# Side-chain replacements in a nanobody against a Kitasatospora protein

The target is the bulb-type lectin domain-containing protein from Kitasatospora.

Target sequence: MKNRIARTIRATVGVASVALAAALIPAGSASASANSFPYPNCSYDAGGFYFQHNNGVLMPGAAACTDKYELTLQNDGNLVLYNSSGSAIWSSQTWGHTPGSAFMQSDGNFVLYDNNHNALWSTSTWGNSGAWFFFQPDGNLVVYTGGNQFDPSGPIWSTGTYGK

Starting nanobody, numbered sequentially along the chain: EVQLVESGGGLVQPGGSLRLSCAASGRTSRDPLMGWFRQAPGKGRELVASIGGNPSNTYYPDSVEGRFTISRDNAKRMVYLQMNSLRAEDTAVYYCAARSYDDSGTPTDYWGQGTQVTVSS

All structures and effects on binding described here come from computation, not from experiments.

## CDR3 and CDR2

Problem: Is replacing the binder's Asp109 with Thr beneficial, detrimental or neutral?

Solution: Neutral, by prediction. Either side chain at this CDR3 position only grazes the target's Phe150, which may be why removing the charge matters little. The starting design remains the parent sequence, on which the next variant is built.

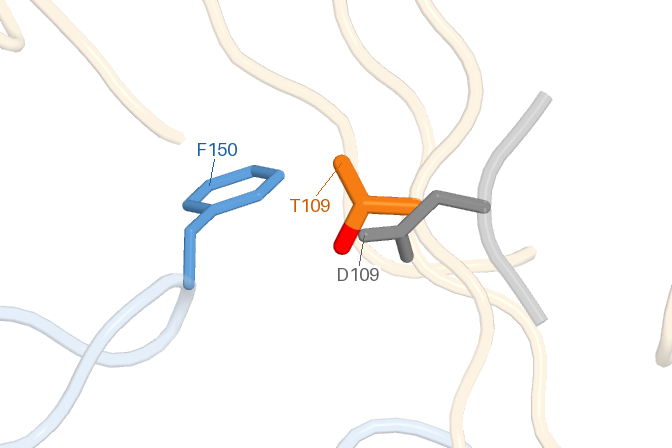
Asp109 to Thr beside target Phe150, with the old side chain gray, the new one orange and the target blue. Each close-up shows one of several predicted models, with close polar atoms joined by dashes; the text goes by what most predictions agree on, which may be fewer bonds.

Problem: Do Asn57 to Gln and Ser100 to Val together disrupt association with the target?

Solution: No, predicted association is greatly promoted. In CDR2, Asn57 simply rests against target Tyr50. The longer Gln hydrogen-bonds to the target's Asp45 and the backbone of Gly48 and Tyr50, while lying against Phe49 and Tyr50. The binder resettles, and its Arg30 gains a salt bridge to target Asp67. Position 100 in CDR3 has no lasting contact before or after, though this variant cannot apportion the credit. Both replacements enter the parent sequence.

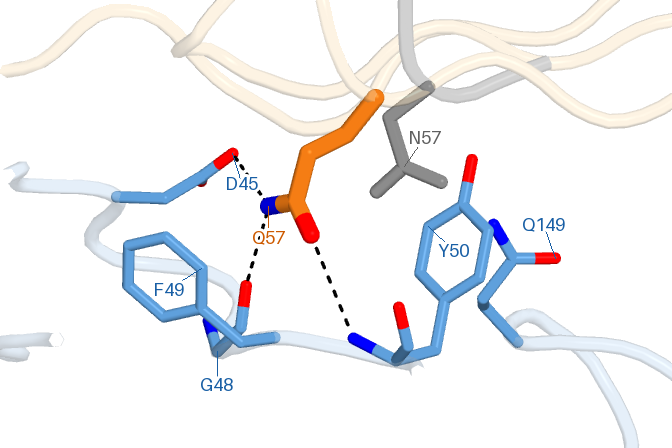
Asn57 to Gln among target Asp45, Gly48, Phe49 and Tyr50.

Problem: Is Gln57 to Ile harmful or helpful to the complex?

Solution: Very harmful in the model. Ile still touches target Phe49 and Tyr50, but the position's hydrogen bonds vanish and the binder moves. Hydrophobic contact apparently cannot substitute for an amide that pairs with the target's polar groups. Gln57 stays.

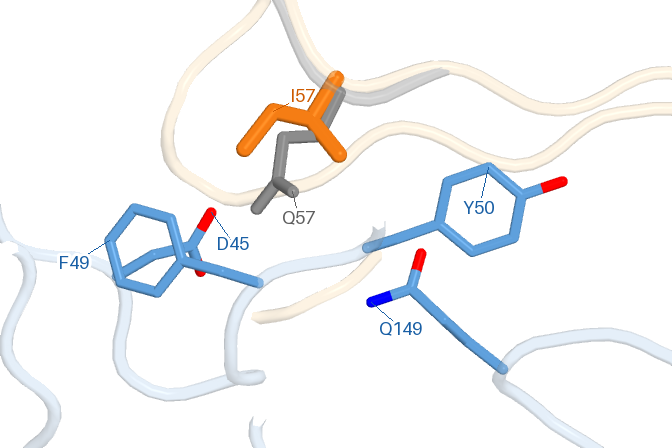
Gln57 to Ile near target Asp45, Phe49 and Tyr50, with the old binder overlaid on the new pose.

Problem: Does Tyr101 to His compromise recognition of the target?

Solution: No, predicted recognition is essentially unaffected. Tyr101 in CDR3 meets target Gly47 and Pro137, whereas His reaches only Pro137. A smaller ring against the proline seems sufficient but offers no advantage, so Tyr101 stays.

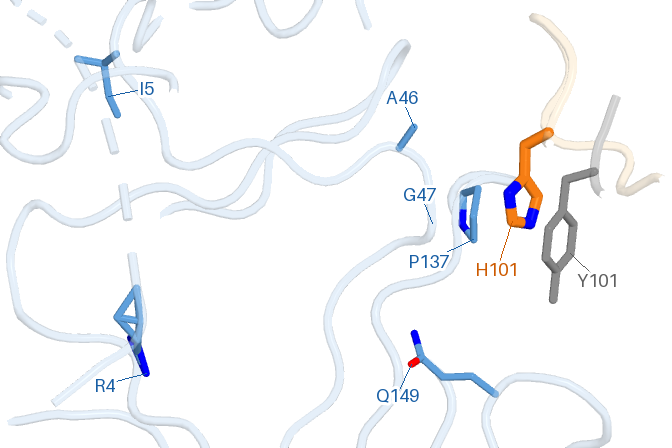
Tyr101 to His near target Ala46, Gly47 and Pro137.

## CDR1 and CDR2 along the target's Asp45 loop

Problem: Do Arg30 to Val and Leu33 to Ile make the association less stable?

Solution: Yes, it is predicted to be far less stable. Val30 keeps contact with target Ala46 but gives up the salt bridge to Asp67. Ile33, like Leu, meets target Gln149 and Phe150, and adds Gly47. Both CDR1 replacements branch close to the backbone and might strain the loop, but neither can be blamed individually. Neither is kept.

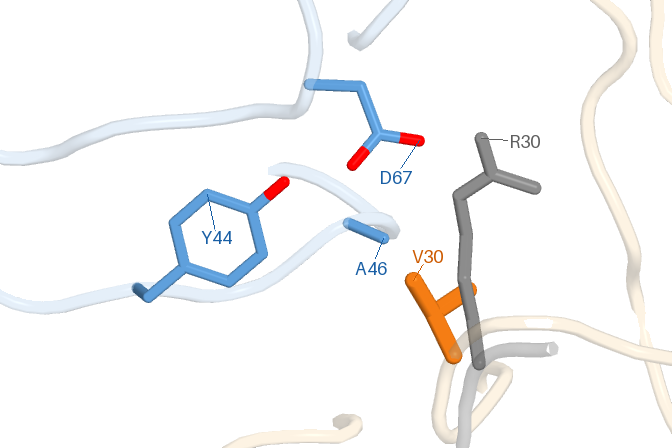
Arg30 to Val near target Tyr44, Ala46 and Asp67.

Problem: Which label fits Gly53 to Asn: beneficial, detrimental or neutral?

Solution: Strongly detrimental, as computed. This CDR2 residue keeps its backbone hydrogen bond to target Asp45 and now also presses against Tyr44 and Asp45. Those contacts alone do not explain the loss; the loop may need glycine's small size or conformational freedom. Gly53 stays.

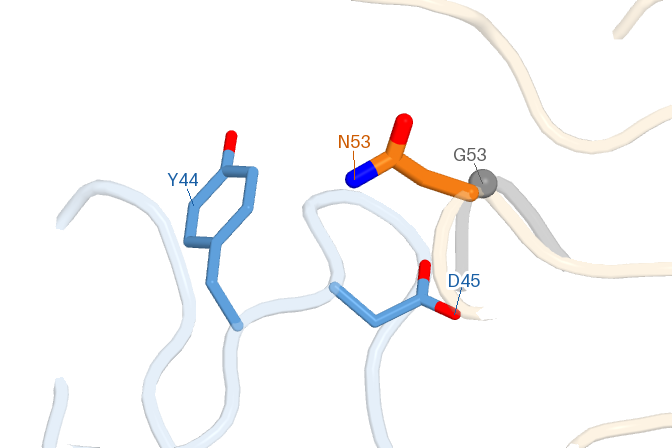
Gly53 to Asn beside target Tyr44 and Asp45.

Problem: Does Gly52 to Met disrupt the binder's association with the target?

Solution: Yes, modelled association is severely disrupted. Gly52 only brushes target Asp45, while Met pushes against Asp45, Gly47, Gly48 and Gln149. The binder is displaced, and its Arg30 and Asn54 lose contacts, suggesting too little room for a long side chain. Gly52 is retained.

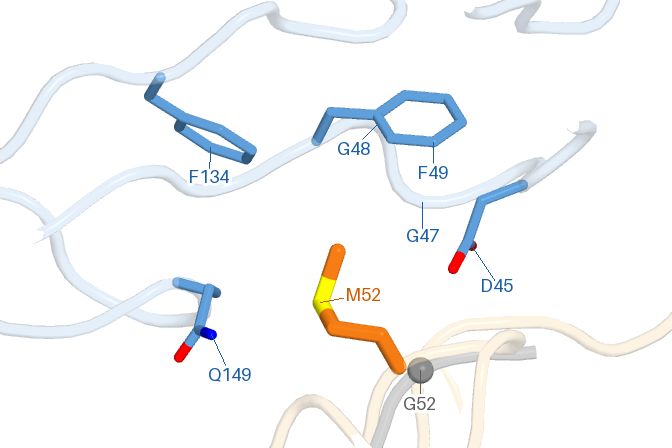
Gly52 to Met among target Asp45, Gly47, Gly48 and Gln149.

Problem: Does Gln57 to Val harm or help the complex?

Solution: It is predicted to do great harm. Of glutamine's contacts, Val preserves only the one with target Tyr50, without hydrogen bonding, and the binder repositions. As with Ile, the missing amide is the likely cause. Gln57 stays.

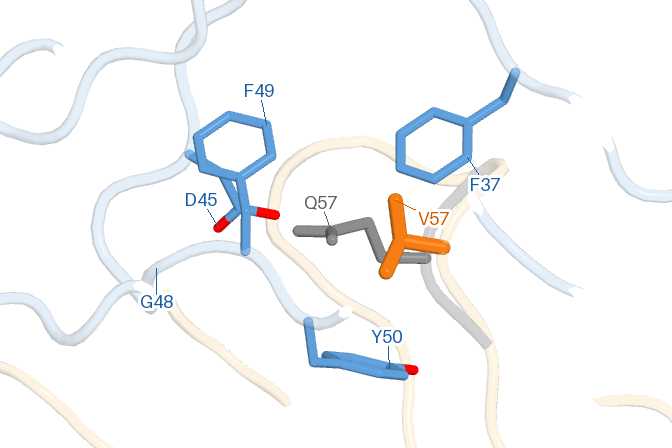
Gln57 to Val near target Asp45, Gly48, Phe49 and Tyr50.

## The target's N-terminal segment and Tyr50 strand

Problem: Does Pro107 to Tyr compromise recognition of the target?

Solution: No, predicted recognition improves. Pro107 in CDR3 touches target Ile5, whereas Tyr lies against Arg7, plausibly offering it a broad aromatic face. The binder's Asp103 also now meets target Asp67 without their negative charges crowding together, which may help. Tyr107 joins the parent sequence.

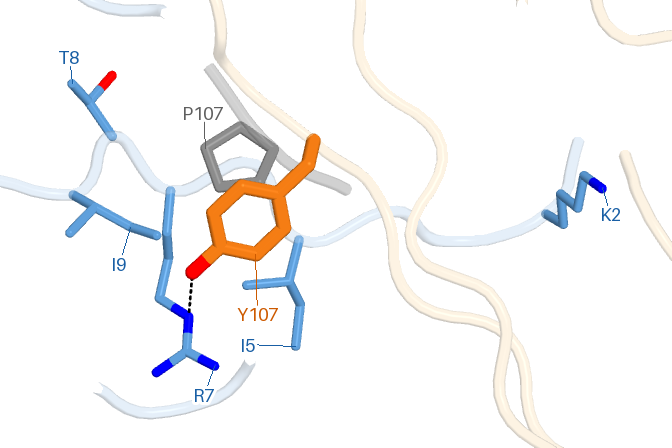
Pro107 to Tyr near target Ile5, Arg7 and Ile9.

Problem: Does Gln57 to Asn make the association less stable?

Solution: Yes, computed stability falls. Asn still hydrogen-bonds to target Asp45 and the Gly48 backbone, and touches Phe49 and Tyr50, but the hydrogen bonds with Tyr50 are gone. New contacts from binder Tyr59 and Tyr60 do not compensate. This reversal isolates position 57 and suggests that glutamine's extra methylene places the amide better. Gln57 stays.

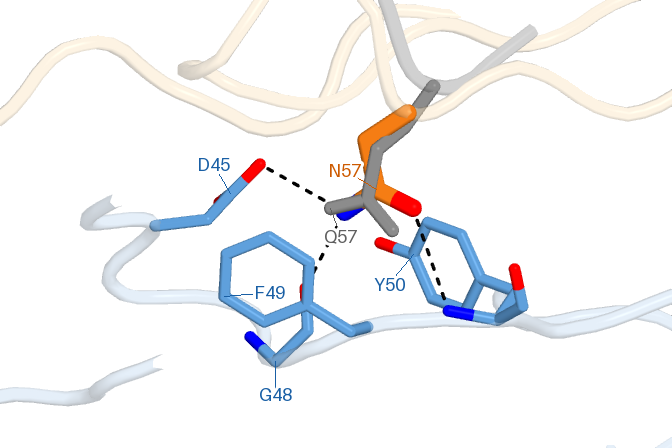
Gln57 to Asn near target Asp45, Gly48, Phe49 and Tyr50.

Problem: Is Thr58 to His best labelled beneficial, detrimental or neutral?

Solution: Neutral in the model. This CDR2 residue keeps a hydrogen bond to target Asn55 and adds one to Tyr50. It bonds through its own backbone, so the side chain probably matters little. Thr58 is retained.

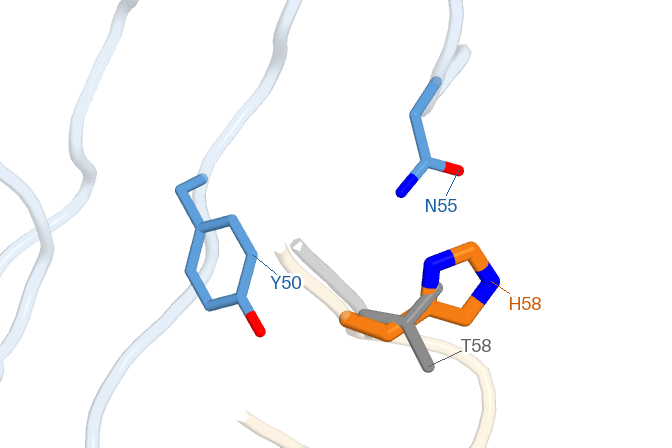
Thr58 to His beside target Tyr50 and Asn55.

Problem: Does Tyr107 to Phe disrupt association with the target?

Solution: No, association is expected to be about the same. Without its hydroxyl, the ring leans on target Ile9 instead of Arg7. The benefit over proline therefore seems to come from an aromatic ring, whichever of these partners it finds. Tyr107 stays.

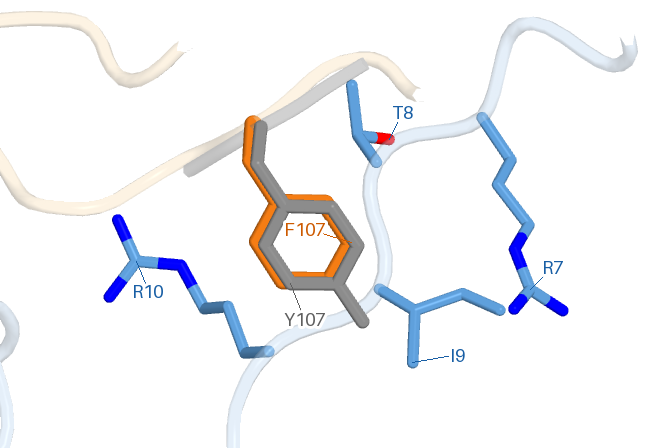
Tyr107 to Phe near target Arg7, Thr8, Ile9 and Arg10.

## Around the target's Phe150

Problem: Is Arg99 to Val harmful or helpful to the complex?

Solution: Harmful, by prediction. Arg99 in CDR3 both lies against target Phe150 and hydrogen-bonds to its backbone. Val keeps only the nonpolar contact, and the lost bond probably contributes to the decline, despite a new salt bridge between binder Asp103 and target Lys68. Arg99 stays.

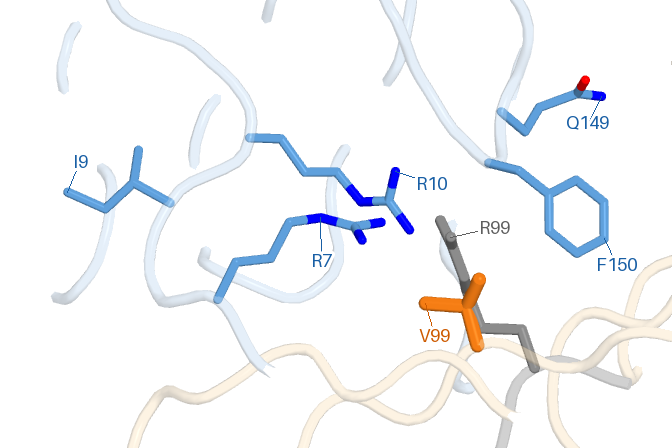
Arg99 to Val near target Gln149 and Phe150.

Problem: Do Tyr59 to Phe and Tyr110 to Arg compromise recognition?

Solution: No, modelled recognition hardly changes. In CDR2, Phe59 keeps contact with target Asn148 and adds Gln149. In CDR3, Tyr110 touches and hydrogen-bonds to target Lys2, while Arg finds no consistent partner. The binder also moves, and its Gly52 backbone bonds to target Tyr50. Gains and losses may cancel, or each may be minor. Neither replacement is kept.

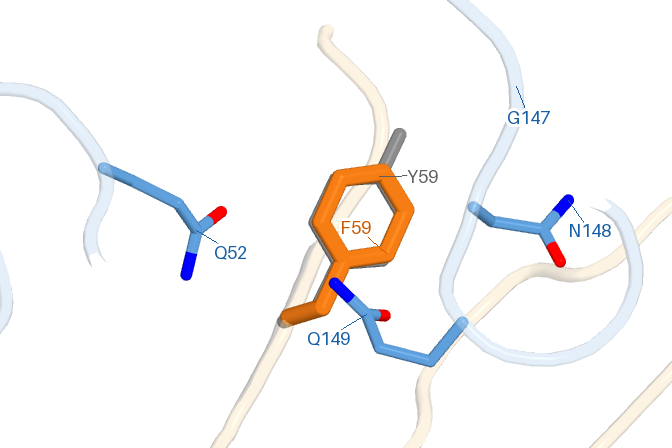
Tyr59 to Phe near target Gln52, Gly147, Asn148 and Gln149.

Problem: Does Arg99 to His make the association less stable?

Solution: Yes, predicted stability drops. His touches target Phe150 but misses its backbone, and the binder sits differently. Polarity alone seems insufficient without arginine's reach or charge. The parent sequence keeps Arg99.

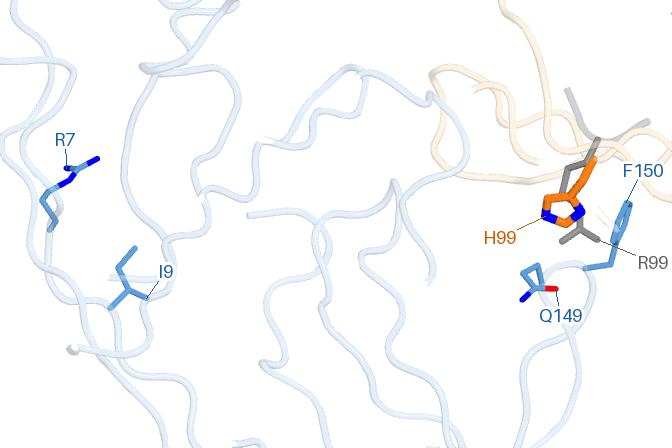
Arg99 to His near target Arg7, Ile9, Gln149 and Phe150.

## Near the target's Asp67 and Lys68

Problem: Does Arg30 to His count as beneficial, detrimental or neutral?

Solution: Neutral, as computed. His loses the salt bridge to target Asp67, keeps contact with Ala46 and adds Tyr44. The bridge thus appears dispensable, and its loss alone is unlikely to explain the earlier Val30 and Ile33 result. Arg30 stays.

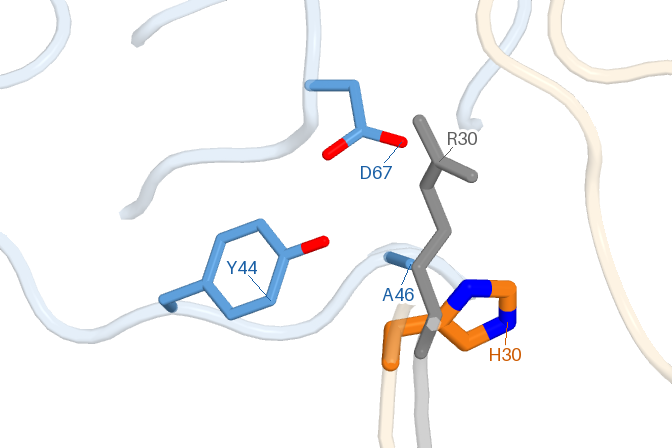
Arg30 to His near target Tyr44, Ala46 and Asp67.

Problem: Does Gly105 to Asp disrupt association with the target?

Solution: No, predicted association is about the same. Gly105 in CDR3 skims target Pro137, and Asp only lightly meets Lys68, Pro137 and Asp138. Although the binder adjusts its position, this site seems too peripheral for the charge to matter. Gly105 stays.

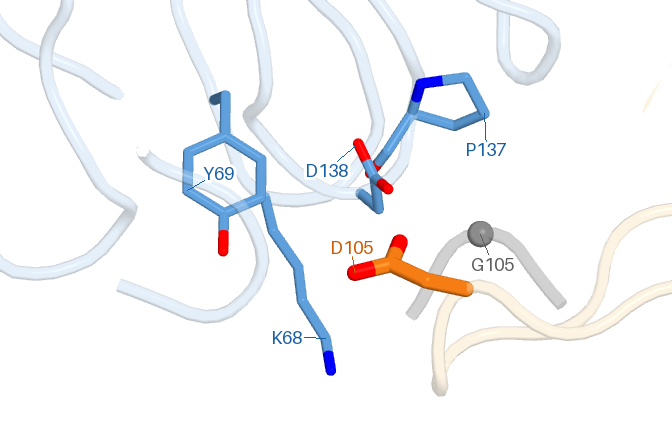
Gly105 to Asp near target Lys68, Pro137 and Asp138.

## The whole interface

The best design carries Asn57 to Gln, Ser100 to Val and Pro107 to Tyr. It is predicted to bind far better than the start, with a confidently modelled interface.

Final sequence: EVQLVESGGGLVQPGGSLRLSCAASGRTSRDPLMGWFRQAPGKGRELVASIGGNPSQTYYPDSVEGRFTISRDNAKRMVYLQMNSLRAEDTAVYYCAARVYDDSGTYTDYWGQGTQVTVSS

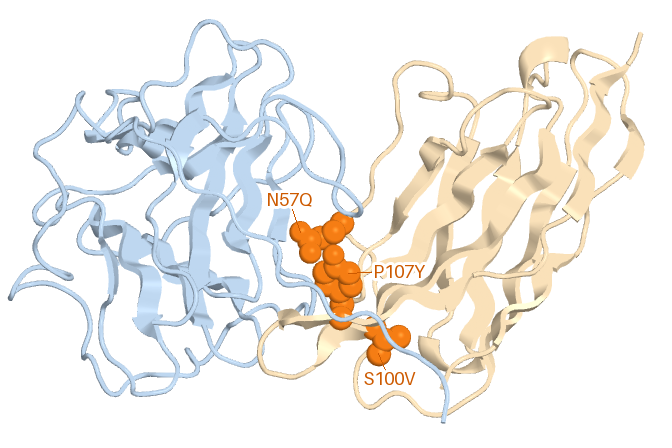
The final complex, with the target pale blue, the binder pale orange and side chains that differ from the start as orange spheres.

The predictions favor a binder whose long polar side chains reach the target's backbone: Gln57 at Gly48 and Tyr50, where it also bonds to Asp45, and Arg99 at Phe150. They also favor an aromatic ring, Tyr or Phe, at binder position 107 against the target's N-terminal segment, and glycines at 52 and 53 beside its Asp45 loop. The binder's hydrophobic Leu33, Phe37 and Leu47 surround target Phe150, although their individual contributions, like that of Val100, are untested.

Binder positions 58, 101, 105 and 109 tolerate the replacements tried, and position 30 accepts His, all without predicted gain. The models argue against shorter or nonpolar residues at 57 and 99, added bulk at 52 or 53, and the combination of Val30 with Ile33.